A minibinder against a Cu-Zn superoxide dismutase

The target is a Cu-Zn family superoxide dismutase from Roseobacteraceae.

Target sequence: MKSLTLTAAALCVLAPALHAAETSAEVQGLDGTDLGAVSVRDTPSGMALATVTLMNLPEGIHAIHLHETGDCESDDFSSAGGHIAGDRSHGVLSQDGPHPGDMPNLTVKEDGVGEVEVFLPLLEVERDLLDDDGAAFVVHDGIDDYESQPSGDAGGRIACGAFSVAE

Starting binder: QRRSEDDLVKVVIQYMADGKLQKIKLDYDPDDGDDELREAAEEVLNAPGLKGVQVWNLSKNRDAAEETARAARRIMPGVLVLVSQLPR

The predicted pose of the binder on its target:
Amino acid sequence: MKSLTLTAAALCVLAPALHAAETSAEVQGLDGTDLGAVSVRDTPSGMALATVTLMNLPEGIHAIHLHETGDCESDDFSSAGGHIAGDRSHGVLSQDGPHPGDMPNLTVKEDGVGEVEVFLPLLEVERDLLDDDGAAFVVHDGIDDYESQPSGDAGGRIACGAFSVAE
Amino acid sequence: QRRSEDDLVKVVIQYMADGKLQKIKLDYDPDDGDDELREAAEEVLNAPGLKGVQVWNLSKNRDAAEETARAARRIMPGVLVLVSQLPR
């Protein structure tokens, strides 16, 4: 008579479910210099939160925006396309603004550091940053005037980072 | 004599009320005090389903912008306020 010993497999406790999507972009300058990072996460409030932590930038005030294409490979970062716009106008001062991807200007200190947190109440990480064409974070040389179409008269692009797919 | 346009407080208070984006634009002389900011804050604090107060600093004068940032956080206690600031 053979005895069968059944070993019950331990129930694997699944890792906690992710409650909010998050993505990040490593930001580079026109010469490929590492300039820091930006992260964007959905929050339980329903608003996305962007955290910008940059270095090695020229001192001053610079426009920053989220762009519709996750491609920083062109020499002038034009490959990132335009702003993430939805059906809206550029700028918080515009009646139909801001864009989902519009952000307050970043102030860069004399040591080259720029840091800010921003609510993005019209943006969702998976829908807007991780779609088929991705998205990019862009720093401009000039200042966003918060009203001029389509980009606040912000000037040329001096930094770019493409958002990576969350694991 | 009125101040130069560059010396005015210029801000937009952006907030969500019951899932709808709201904006209040302020443009005032800081020498007249902060009554306009206090009136705007009362409107914000009475908003139904208030979430996420963000103050866009549009002021060109750094001291006015920083004073407004401190005042916004003081005047609207009990809600989360992010204020875009000029460093230094």

Every structure and effect on binding here is a computed estimate, not a measurement.

V53Y may leave the binder less potent than the starting design. Position 53 lies in the binder's third strand and makes no lasting contact with the target as either valine or tyrosine. The binder's Leu21 gains packing against target Pro121, so the contacts do not account for the decline. The larger ring may disturb the binder's own fold.

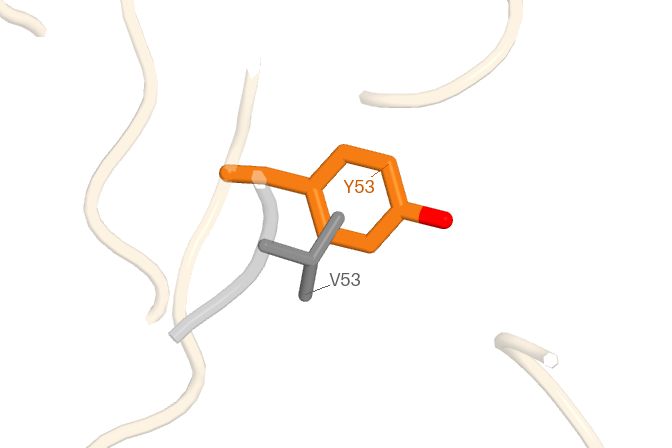
V53Y, with the old side chain in gray and the new one in orange; target residues, blue in these close-ups, are too distant to appear here. In every panel, a dashed line is a polar contact in that particular model; the discussion ignores those that don't recur across predictions.

The Q14F variant is predicted to bind far more weakly than the working design, which is still the starting sequence. Gln14, in the binder's first strand, only grazes target Val92, Pro98 and Pro121. Those nonpolar neighbors might seem to suit phenylalanine, but the variant has no reliable docked position. Perhaps there is too little room for a rigid ring.

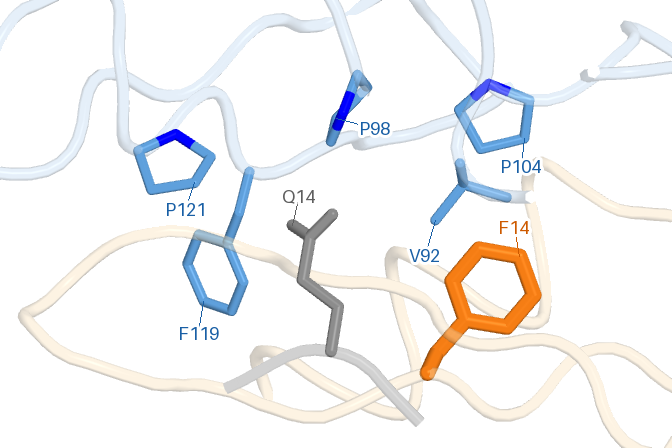
Q14F overlaid on the earlier design's pose, with target Val92, Pro98, Pro104, Phe119 and Pro121.

For P87T, predicted affinity is about unchanged. Neither proline nor threonine holds a contact with the target from this loop near the binder's C-terminus. The binder's Lys25 stops packing against target Leu93, at no apparent cost.

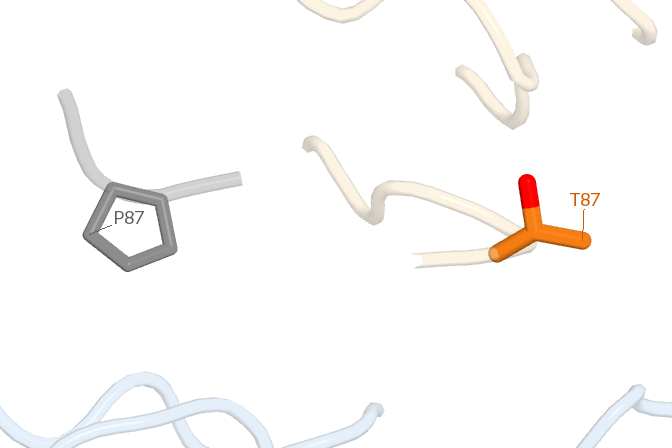
P87T, with the old binder overlaid on the new pose and no target residue near enough to draw.

L86T classes as neutral in the predictions. In the same binder loop, Leu86 brushes target Ile61, whereas threonine brushes target Thr107 and the neighboring Pro87 settles against Ile61. With so slight a contact, the leucine probably has little hydrophobic burial to lose.

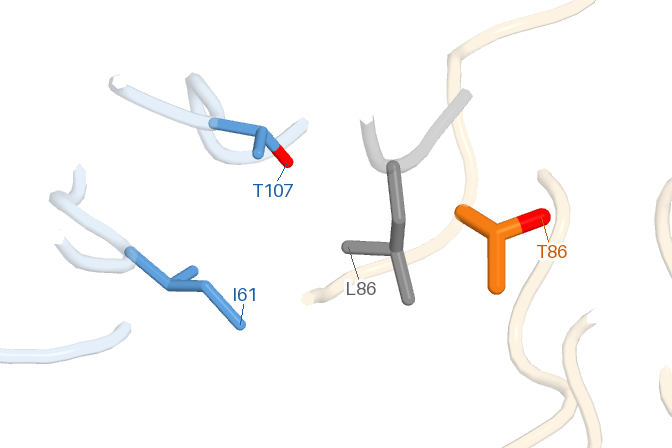
L86T, with target Ile61 and Thr107.

The takeaway for K51L is that modelled binding holds steady. Lysine and leucine both skim target Ser45 and Met47 from the binder's third strand. Removing the charge brings no closer packing, which suggests a tolerant position at the rim of the interface.

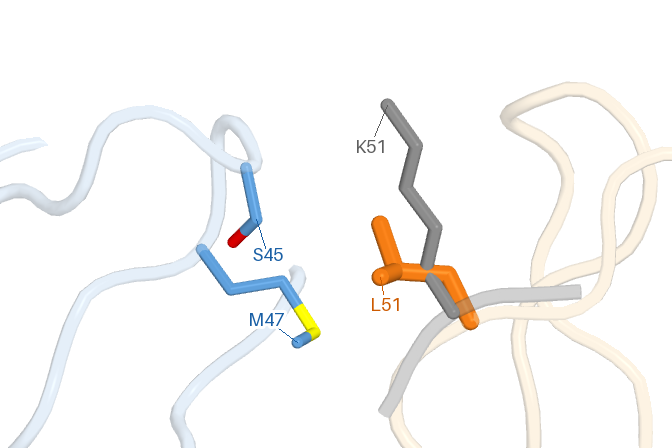
K51L, with target Ser45 and Met47.

The L58Y complex is predicted to be much less tight than that of the working design. Leu58, in the binder's third strand, rests against target Leu93 and Tyr146, a natural setting for an aliphatic side chain. With tyrosine, no dependable pose emerges. The longer, flatter side chain and its hydroxyl presumably fit this spot poorly.

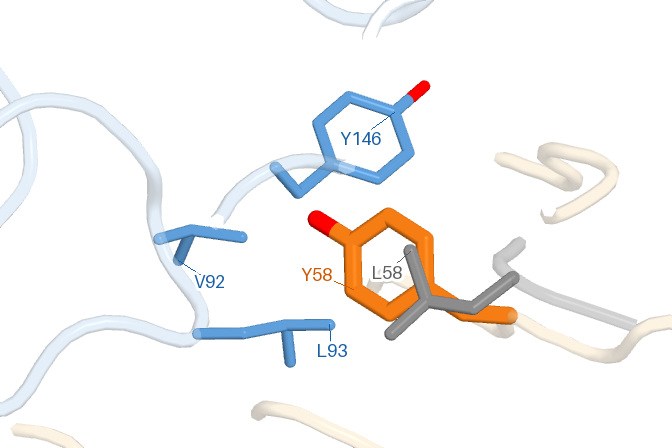
L58Y, with target Val92, Leu93 and Tyr146.

Q14H may make the binder far less potent than the working design. The light contacts of its Gln14 with target Val92, Pro98 and Pro121 again give way to an uncertain docking. Histidine is smaller and more polar than phenylalanine yet fares similarly, so ring shape is a likelier problem than hydrophobicity.

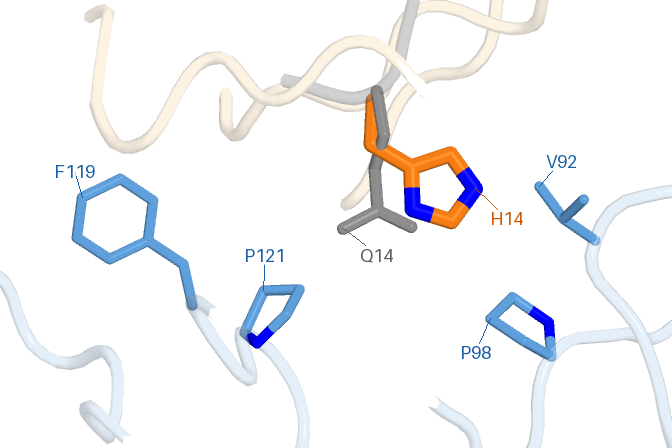
Q14H, with target Val92, Pro98, Phe119 and Pro121.

The V12A variant is expected to bind less strongly than the working design. Val12, in the binder's first strand, packs against target Val92, and alanine keeps that contact. With two methyl groups gone, it probably buries less of the target's valine, and it is also a poorer strand former.

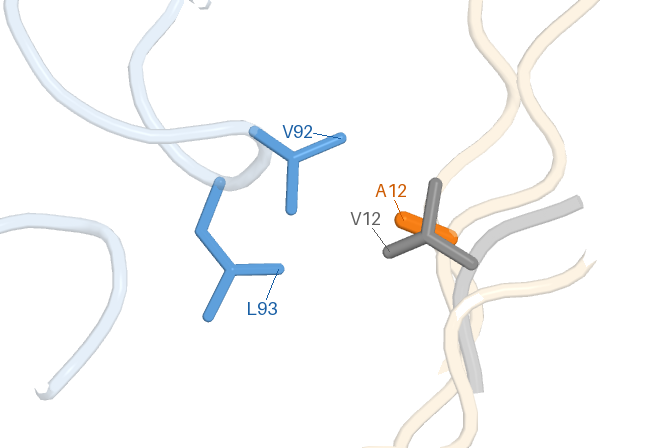
V12A, with target Val92 and Leu93.

For R88Q, predicted affinity improves greatly, and this variant becomes the working design. Neither arginine nor glutamine at the binder's last position has a persistent contact with the target. Elsewhere, the binder's Lys25 loses its packing on target Leu93, and its Trp56 loses that on target Met103. These changes do not explain the gain, though removing a positive charge may let the binder's tail or its overall pose settle differently.

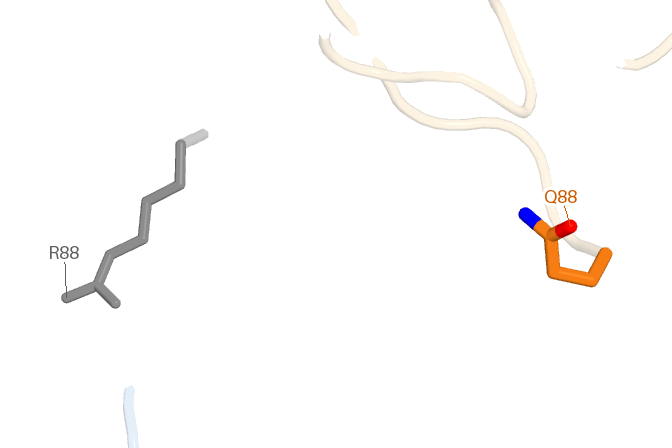
R88Q, with the old binder overlaid on the new pose and no target residue near enough to draw.

K10R, made on this new background, classes as strongly affinity-reducing in the predictions. Lys10, in the binder's first strand, packs against target Leu93, while the arginine variant cannot be placed with confidence. Since the charge is conserved, the likely difficulty is the broad guanidinium group, which may not fit where the slimmer lysine lies.

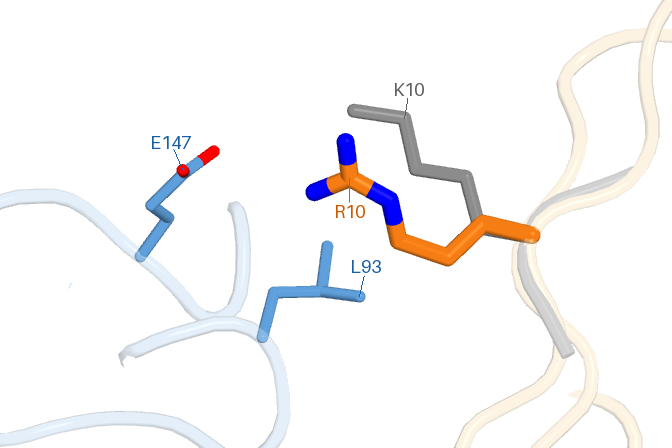
K10R overlaid on the earlier design's pose, with target Leu93 and Glu147.

With G52S, modelled binding deteriorates sharply. Gly52, in the binder's third strand, barely reaches target Met47, and serine adds a glancing contact with target Ser45. The binder's Gln14, Trp56 and Leu82 gain packing on target Val92, Met103 and Val118, respectively, so the contacts offer no reason for the loss. The strand may need glycine's small size or backbone freedom.

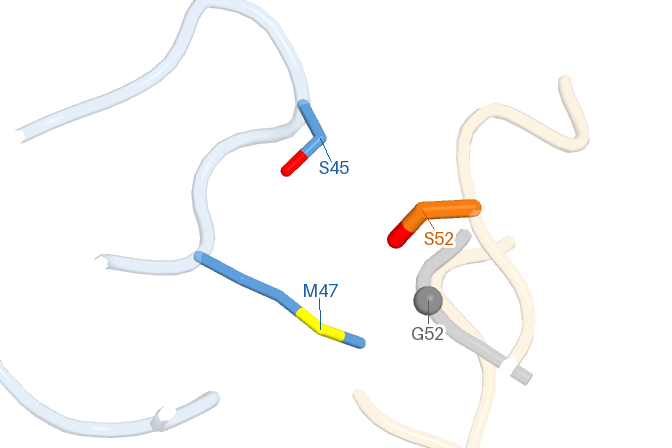
G52S, with target Ser45 and Met47.

The L58A complex is predicted to hold together far less tightly than that of the working design. Alanine still meets target Tyr146 but no longer reaches target Leu93, and new packing of the binder's Trp56 on target Met103 and Leu82 on target Val118 does not compensate. Taken with L58Y, this suggests the site needs a side chain of about leucine's size and shape.

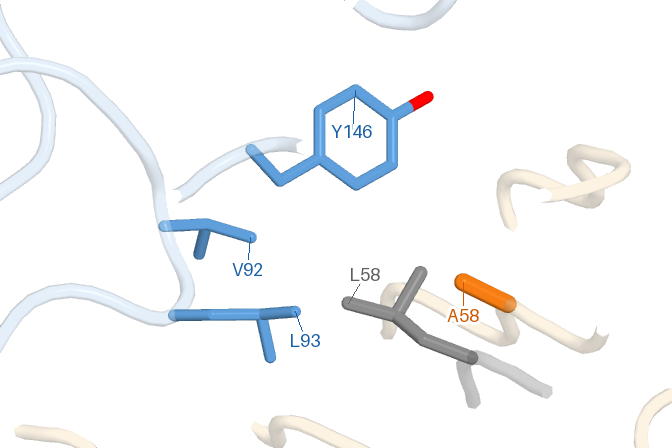
L58A, with target Val92, Leu93 and Tyr146.

K23R may leave the binder about as potent as the working design. From the binder's second strand, Lys23 hydrogen bonds to the target backbone at Val92, Ser94 and Gly97. Arginine keeps these bonds, adds one to the backbone of Gln95 and packs on Gly97, but it also sits near the target's own Arg88. Charge repulsion could offset the added contacts, or bonds to this loop may simply be worth little.

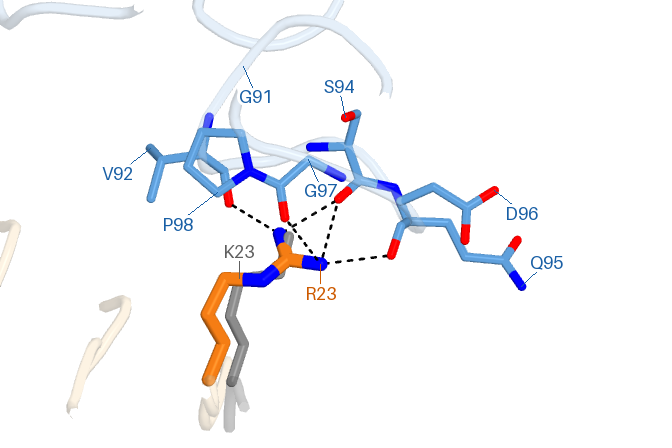
K23R, with target Gly91, Val92, Ser94, Gln95, Asp96, Gly97 and Pro98.

The S84T variant is computed to bind much more weakly than the working design. Ser84, in the binder's fourth strand, both hydrogen bonds to and packs against target Tyr146, whereas threonine packs on target Pro104 instead. The binder's Leu86 also leaves Tyr146, its Lys10 leaves target Leu93, and its Lys25 trades a bond to the Leu93 backbone for packing on that residue. Binder Met16 and Trp56 gain packing on target Pro121 and Met103, respectively. The added methyl appears to shift the binder and loosen its hold on Tyr146.

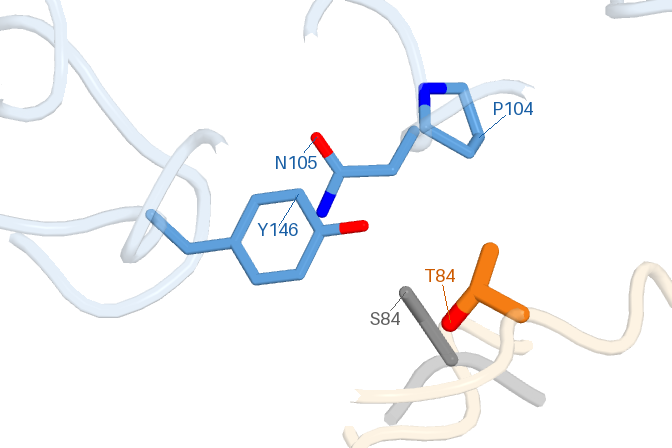
S84T, with target Pro104, Asn105 and Tyr146.

For K23V, predicted affinity improves, and the substitution joins R88Q in the working design. Valine gives up the lysine's bonds to the target backbone at Val92, Ser94 and Gly97 and makes no stable contact of its own. The binder's Lys25 moves its backbone hydrogen bond from target Leu93 to Ser94, and its Leu80 gains packing on target Glu117. Alongside K23R, this suggests that the bonds from position 23 contribute little on balance. Valine may help by favoring the strand or by removing a positive charge near target Arg88.

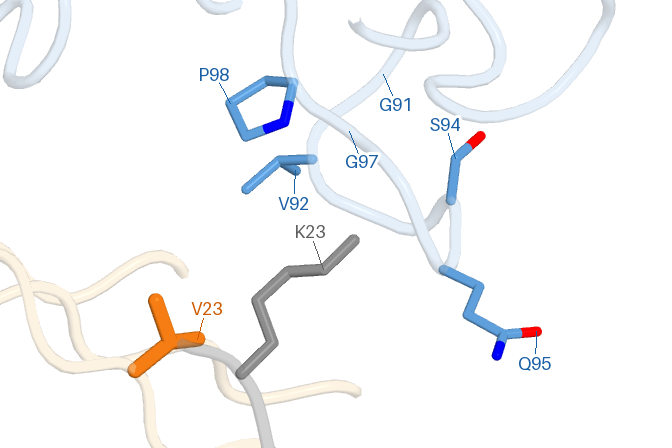
K23V, with target Gly91, Val92, Ser94, Gln95, Gly97 and Pro98.

L86M classes as neutral in the predictions and is not kept. The binder's Leu86 now packs on target Tyr146, and methionine packs on target Leu93 instead. The binder's Arg62 gains a hydrogen bond to target Thr107, and its Gln85 gains packing on target Ile61. As with L86T, this loop seems able to exchange partners with little consequence.

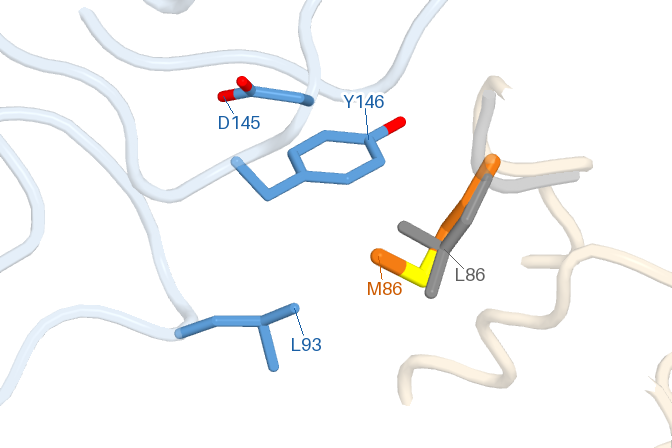
L86M, with target Leu93, Asp145 and Tyr146.

The best design overall is K23V+R88Q, which has a confidently modelled interface and is predicted to bind far better than the start.

Final binder: QRRSEDDLVKVVIQYMADGKLQVIKLDYDPDDGDDELREAAEEVLNAPGLKGVQVWNLSKNRDAAEETARAARRIMPGVLVLVSQLPQ

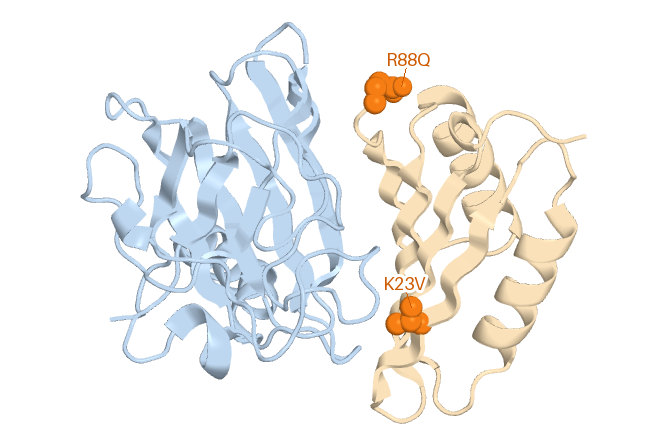
The final complex, with the target in pale blue, the binder in pale orange and the side chains of K23V+R88Q as orange spheres.

The predictions favor a binder that lays closely fitting, largely nonpolar side chains over the target's Val92, Leu93 and Tyr146. On the binder, that means valine at 12 against Val92, a slender lysine at 10 against Leu93, leucine at 58 spanning Leu93 and Tyr146, and a small serine at 84 that hydrogen bonds to Tyr146 and Asn105.

Other binder positions contribute to the modelled interface but were never varied. Trp56 lies against target Val92, Met103, Pro104 and Tyr146, while Leu80 and Leu82 cover the target strand around Val118. Gln54 and Lys25 bond to the target backbone at Phe119 and Ser94, respectively, and Met16 and Leu21 pack on target Met47 and the Pro121–Leu122 loop, respectively.

The predictions also prefer uncharged residues at two binder positions without steady contacts, valine at 23 and glutamine at 88, and they tolerate the changes tried at 51, 86 and 87. They disfavor rings at 14, 53 and 58, trimming 12 or 58 to alanine, and even the modest enlargements K10R, G52S and S84T. Extra contacts alone are a poor guide to predicted binding on this surface.